# Interface mutations in a minibinder against an anti-sigma factor antagonist

An arginine flanked by leucines and an isoleucine was the most distinctive residue of the site on the target, an anti-sigma factor antagonist from Streptosporangiales. The site also included a helical stretch bearing serines and a histidine, and loops carrying a phenylalanine and several acidic residues.

Target sequence: MPSLTLAHQHLSGVTVVAVTGEMDATNRADLEAYLKEARAAPAERLVFDLSGVPFMDSSGLHVLLKCATDCLKAGGVVHLAGVQPLPARLFEITGVVAHLPVHERVEDAIAAALDSSERSS

Starting minibinder, 69 residues: SLEREEEIVEEFREEAKKIEEIAKKTGEIEEAIDKVIDQAYLYLRQIINKEKREKILEIAEEVYKILKQ

This is the structural model for those sequences.
């Protein structure tokens, strides 16, 4: 049985990807494949709902960051939501929070994604 | 037990030092960062005591800072 459950929605120009379970080397390929399916465009408003992720190792981090970086380089925006304590410490240690906005709620991240894109690029 | 968890912390400290030293020799900084992160979280799965878990994270953070200097 997969330890990772994935879902996505396209909401008026925002792609929301919800992840439930651990993000690690054992399931990175499944996550990578799903993200390719879920992405609407290279430059889009992207929100990661991480409220279901209690654990993330370097493999999970790299998949997330590659997806986020590709989106940002294409002129999109990326926001994170619902980050749990252990992934939050990983983000703090590695400096991810300096580059990707983190919100408590998915709703707030969606609103921010819409607002950010209107003001920039 | 607390004694076993302290042994686990010290095992991680030794492993983290080895990762740091290898990285200084090879220059493979990002690979070493991945290794120290992965080792820290594997060791954390073996620890219940909050103070010992924080010690693991502190060790990992210290190595990260040294490698990113």
């Amino acid at each position: 049985m997969p330890s990772l459950t994935l879902a996505h929605q396209h909401l008026s120009g925002v792609t929301v990807v919800a992840v439930t379970g651990e993000m690690d080397a054992t399931n990175r390929a499944d996550l990578e494949a799903y993200l390719k399916e879920a992405r609407a465009a290279p430059a889009e408003r992207l929100v990661f709902d991480l409220s279901g992720v209690p654990f993330m190792d370097s493999s999970g981090l790299h998949v997330l960051l590659k997806c986020a970086t590709d989106c940002l380089k294409a002129g999109g925006v990326v926001h994170l939501a619902g980050v749990q304590p252990l992934p939050a410490r990983l983000f703090e240690i590695t400096g991810v929070v300096a580059h990707l906005p983190v919100h408590e709620r998915v709703e707030d991240a969606i609103a921010a994604a819409l607002d950010s894109s209107e003001r920039s690029s | 037990s607390l004694e076993r968890e302290e042994e686990i912390v010290e095992e991680f400290r030794e492993e983290a030092k080895k990762i740091e030293e290898i990285a200084k020799k090879t220059g493979e900084i990002e690979e070493a960062i991945d290794k120290v992160i992965d080792q820290a979280y594997l060791y954390l799965r073996q620890i219940i005591n909050k103070e010992k878990r924080e010690k693991i994270l502190e060790i990992a953070e210290e190595v990260y800072k040294i490698l990113k200097q």

All structures and binding changes described here were predicted by a computational model, not observed in experiments.

The binder met the target with its second helix (D34, I37, D38, Y41, L44 and R45) and its third (E54, L57, E61 and Y64). Each variant was made from, and compared with, the best design so far, called the baseline. Mutations always refer to the binder.

## 1. R45N

R45N was predicted to weaken binding greatly. On helix 2, R45 had formed a salt bridge with target E22 and rested against target F55. Asparagine is shorter and neutral, so it probably could not replace that charge pair, and the variant could not be placed reliably on the target.

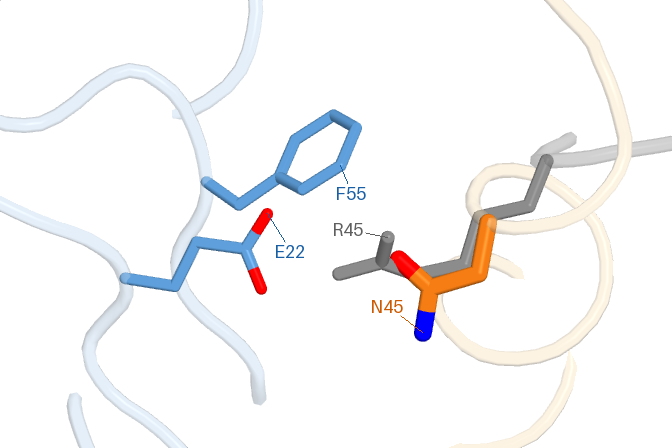
R45N beside target E22 and F55, with the old side chain gray, the new one orange and target residues blue. Only one of the repeated predictions is pictured each time, with dashes for its possible hydrogen bonds; the description keeps to bonds found in a majority of the models.

## 2. R53P/L57E

R53P/L57E gave a large predicted loss. On helix 3, R53 had only grazed target L86, while L57 lay against target R89. The variant's binding mode was uncertain. Proline may have disrupted the helix, and glutamate may have spoiled nonpolar packing along the arginine's stem, but their effects were not separated.

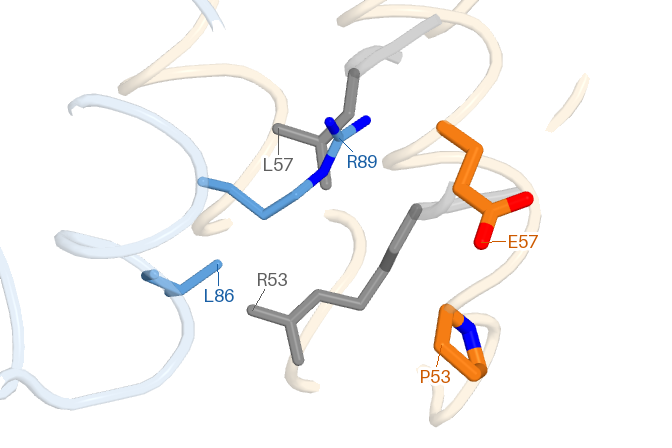
R53P/L57E laid onto the earlier design's pose, with target L86 and R89.

## 3. R45S/E54K

R45S/E54K was far inferior by the score. Binder R45 had paired with target E22, and E54, on helix 3, with target R89. Serine removed the charge facing E22, and lysine would be expected to repel R89. Either could explain why the model found no convincing complex.

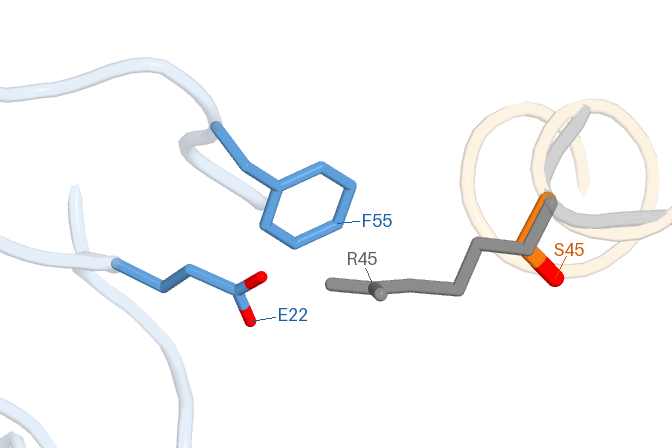
R45S near target E22 and F55, with the variant laid onto the earlier design's pose.

## 4. I37V

I37V was predicted to be harmful, and the starting design remained the baseline. I37, on helix 2, had nestled against target S58 and L90. Valine is one carbon smaller and may have left that space underfilled, although the variant's placement was too uncertain to confirm this.

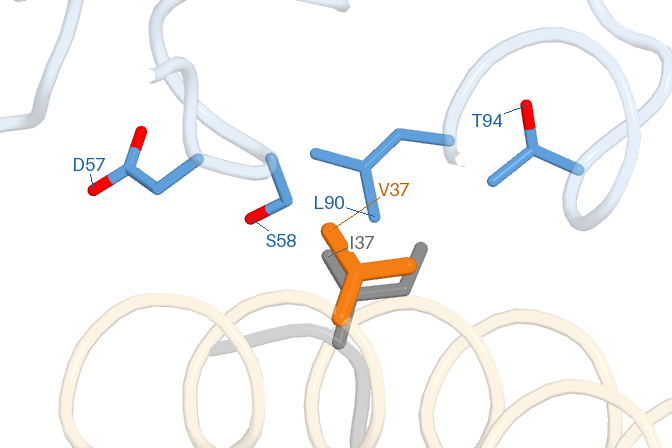
I37V with target D57, S58, L90 and T94.

## 5. R53Q

R53Q was predicted to strengthen binding and was carried into the baseline. Both arginine and glutamine merely brushed target L86, so the contacts did not explain the gain. Removing a positive charge from the helix facing target R89 was one possible reason.

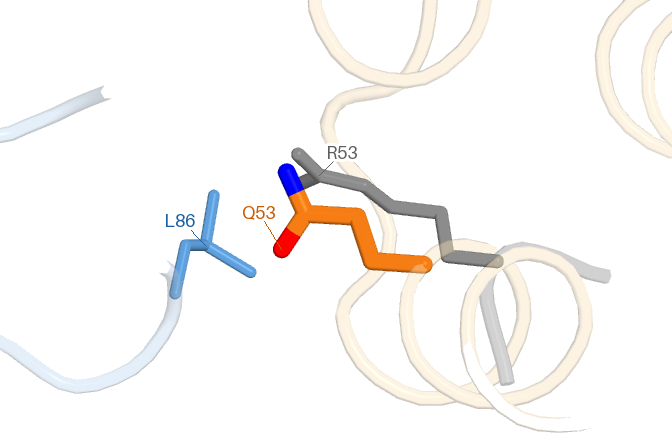
R53Q beside target L86.

## 6. V36L/E58D

V36L/E58D was superior by the score, and both mutations were kept. Position 36, on helix 2, had no consistent target contact with either side chain. On helix 3, E58 had hardly reached target R89, whereas D58 formed a salt bridge with it. The shorter acid may have positioned its charge better, though an indirect contribution from V36L could not be excluded.

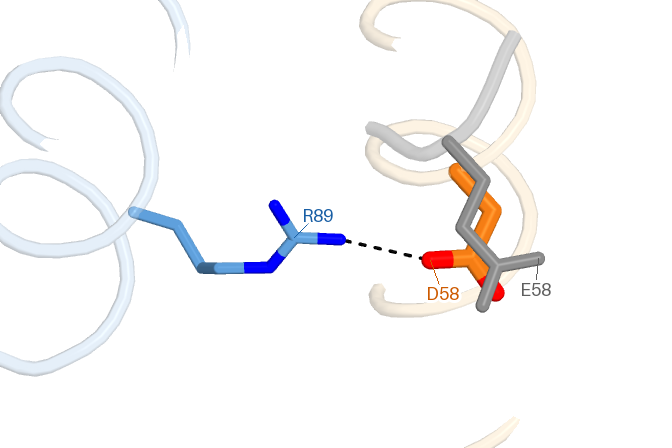
E58D beside target R89.

## 7. L57Q/Y64I

L57Q/Y64I was predicted to be very harmful. In this baseline, binder L57 lay against target R89 and I93. Glutamine instead touched target L86 and R89 and hydrogen-bonded to the L86 backbone. Further along helix 3, Y64 had covered target I93 and T94, but isoleucine reached only I93. The new hydrogen bond apparently did not repay the lost packing.

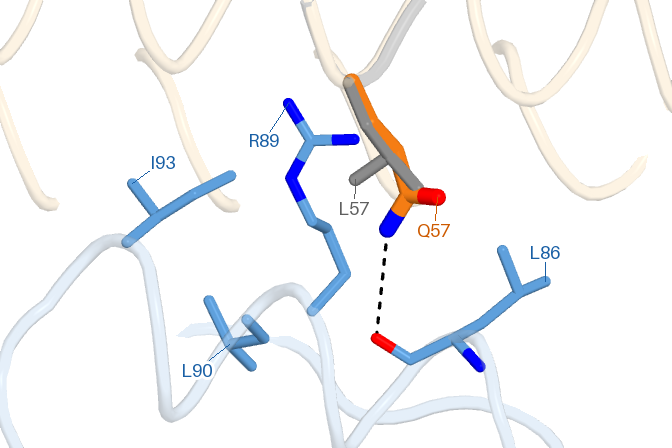
L57Q with target L86, R89, L90 and I93.

## 8. R45F

A large predicted loss followed R45F. Phenylalanine could in principle stack on target F55, but it cannot reproduce arginine's salt bridge with target E22, and no dependable binding mode emerged. Together with R45N, this suggested that neither polarity nor bulk could substitute for positive charge.

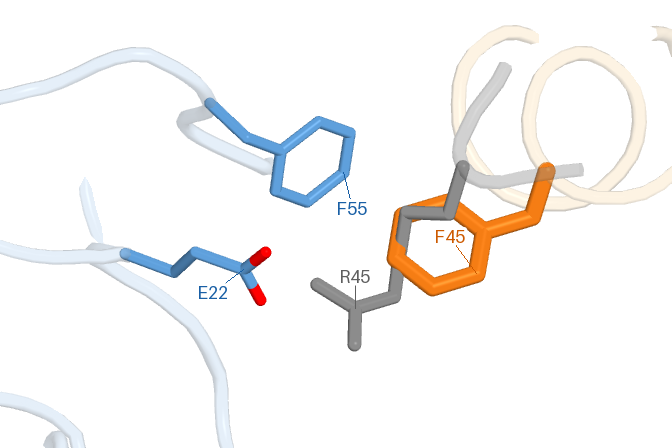
R45F with target E22 and F55.

## 9. R45K/I56V

R45K/I56V gave a predicted gain and became the baseline. Lysine preserved the salt bridge with target E22 and the contact with target F55, and also packed against E22, consistent with a preference for a long, positive side chain. Position 56, on helix 3, made no sustained target contact before or after. The gain could not be assigned to either mutation alone.

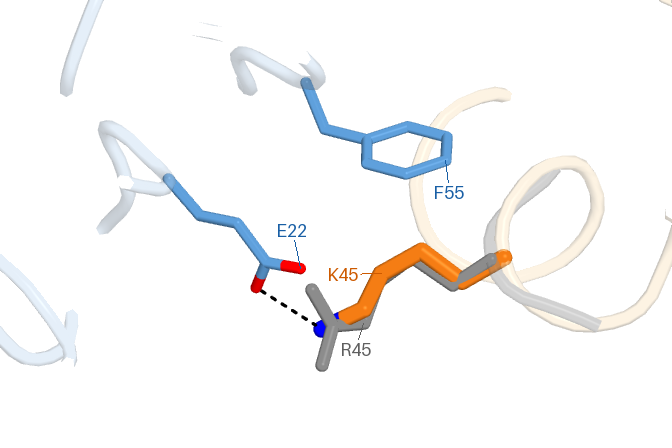
R45K with target E22 and F55.

## 10. D34K/Y41W

D34K/Y41W was predicted to weaken binding sharply. On helix 2, D34 had touched target S58 and H62 and hydrogen-bonded to the histidine. Binder Y41, initially against target F55 and L86, by now hydrogen-bonded to target E22 and D24 and lay across D24, F55, M56 and D57. The variant had no reliable placement. Charge reversal at position 34, or a larger ring without a hydroxyl at 41, could have been responsible.

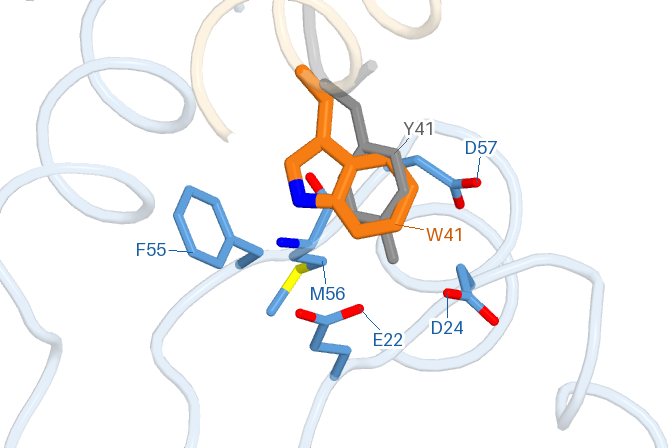
Y41W with target E22, D24, F55, M56 and D57.

## 11. D38Y/L57I

By the score, D38Y/L57I was far inferior. Despite the nearby negative charge of target D57, D38 on helix 2 had hydrogen-bonded to the backbone and side chain of target S58. Tyrosine was probably too large for that arrangement, and isoleucine's different branching may have disturbed the fit of binder position 57 against target R89. The modelled complex was too uncertain to distinguish these effects.

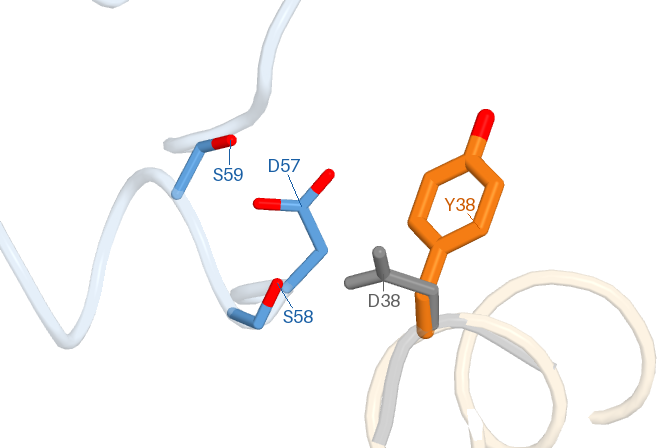
D38Y near target D57, S58 and S59, with the variant laid onto the earlier design's pose.

## 12. D58E/E61D

D58E/E61D produced a large predicted loss. Binder D58 and E61, both on helix 3, had each formed a salt bridge with target R89. Afterwards, E58 only skimmed it, and D61 retained just the contact with target I93. Binder L44 also lost its packing against target F55. Because net charge was unchanged, the placement of the acids appeared to matter.

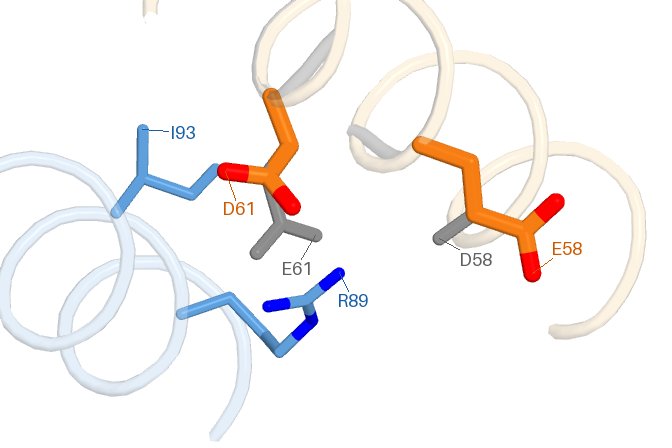
D58E/E61D with target R89 and I93.

## 13. Y41K

Y41K was predicted to be strongly harmful. Lysine replaced the hydrogen bonds to target E22 and D24 with salt bridges and still touched target F55 and D57, but no longer packed against D24 or M56. Complementary charge seemed a poor exchange for the broad surface of the tyrosine ring.

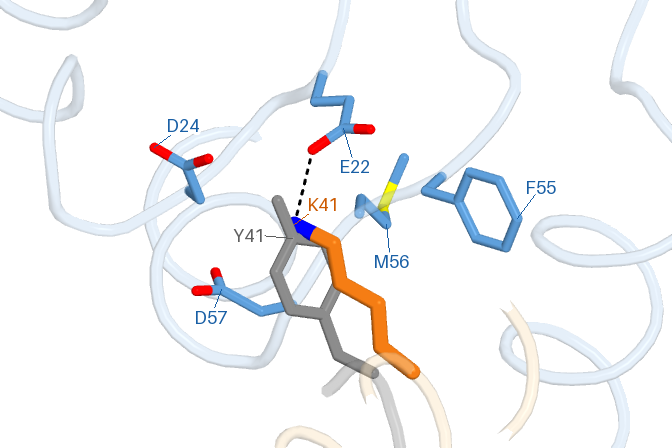
Y41K with target E22, D24, F55, M56 and D57.

## 14. D34H/L57E

D34H/L57E was predicted to weaken binding substantially. Histidine replaced the aspartate hydrogen-bonded to target H62, and glutamate replaced the leucine lying against target R89. No trustworthy arrangement resulted. Although an acid might attract R89, this one would sit among binder E54, D58 and E61, where repulsion was plausible. Either mutation could have caused the loss.

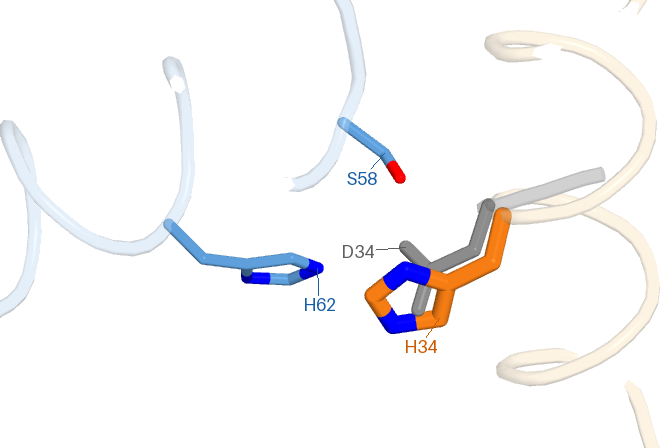
D34H near target S58 and H62, with the variant laid onto the earlier design's pose.

## 15. L57V

L57V was far inferior by the score. Valine still lay against target R89, as leucine had, so the contacts alone did not account for the result. Its shorter reach and lower helix propensity were possible causes. This isolated mutation suggested that being nonpolar was not sufficient here.

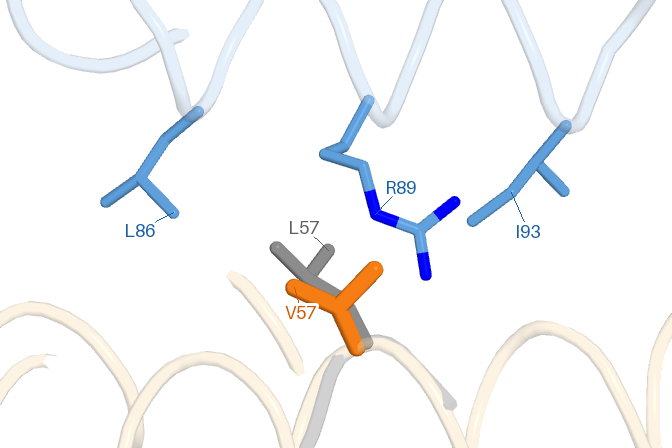
L57V with target L86, R89 and I93.

## 16. D38L/L57M

D38L/L57M brought a large predicted loss. A leucine side chain cannot make the hydrogen bonds that binder D38 had formed with target S58, and flexible methionine may have fitted less well against target R89. The variant's position on the target remained unresolved. Any relief of repulsion from target D57 was apparently outweighed.

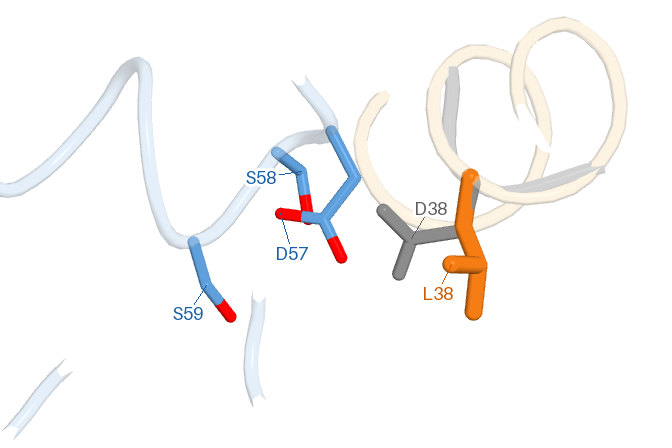
D38L near target D57, S58 and S59, with the variant laid onto the earlier design's pose.

## 17. Y41K/E61N

Y41K/E61N was predicted to be very harmful. It removed both the ring that spanned the target's loops and an acid that paired with target R89, and the model could not settle on a complex. Since Y41K alone had caused a large predicted loss, the cost of E61N remained unknown.

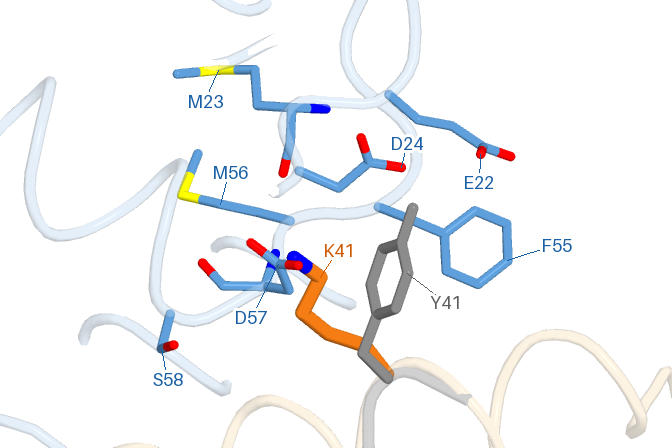
Y41K near target E22, M23, D24, F55, M56, D57 and S58, with the variant laid onto the earlier design's pose.

## The best design

Variant 9 ranked highest overall. It carried V36L/R45K/R53Q/I56V/E58D, was far superior to the starting design by the score, and had a confidently predicted interface.

Final sequence: SLEREEEIVEEFREEAKKIEEIAKKTGEIEEAIDKLIDQAYLYLKQIINKEKQEKVLDIAEEVYKILKQ

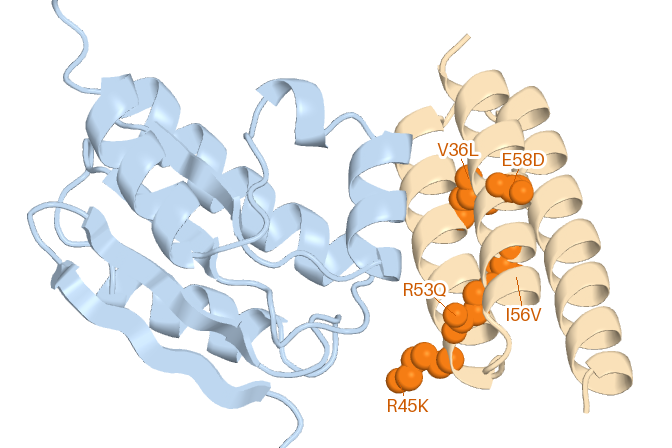
The final complex, with the target pale blue, the binder pale orange and side chains that differ from the start as orange spheres.

## What the target wants from a binder

On binder helix 2, the predictions favored a long, positive side chain at 45 for target E22 and F55, and tyrosine at 41 to combine ring packing with hydrogen bonds to the target's acidic loop. Isoleucine was preferred to valine at 37, against target S58 and L90. The best design also kept L44 against target F55, and aspartates at 34 and 38 for target H62 and S58, although those acids were only mutated alongside other positions.

On helix 3, the predictions favored surrounding target R89 with leucine at 57 and acids of suitable length: E54, D58 and E61. Binder Y64 covered target I93 and T94, while neutral Q53 rested against target L86 in the final complex.

The predictions argued against removing the charge at binder position 45, trading the ring at 41 for lysine, or shortening 37 or 57 to valine. Less directly, the paired mutations argued against proline within helix 3, positive charge facing target R89, and bulky side chains at binder position 38.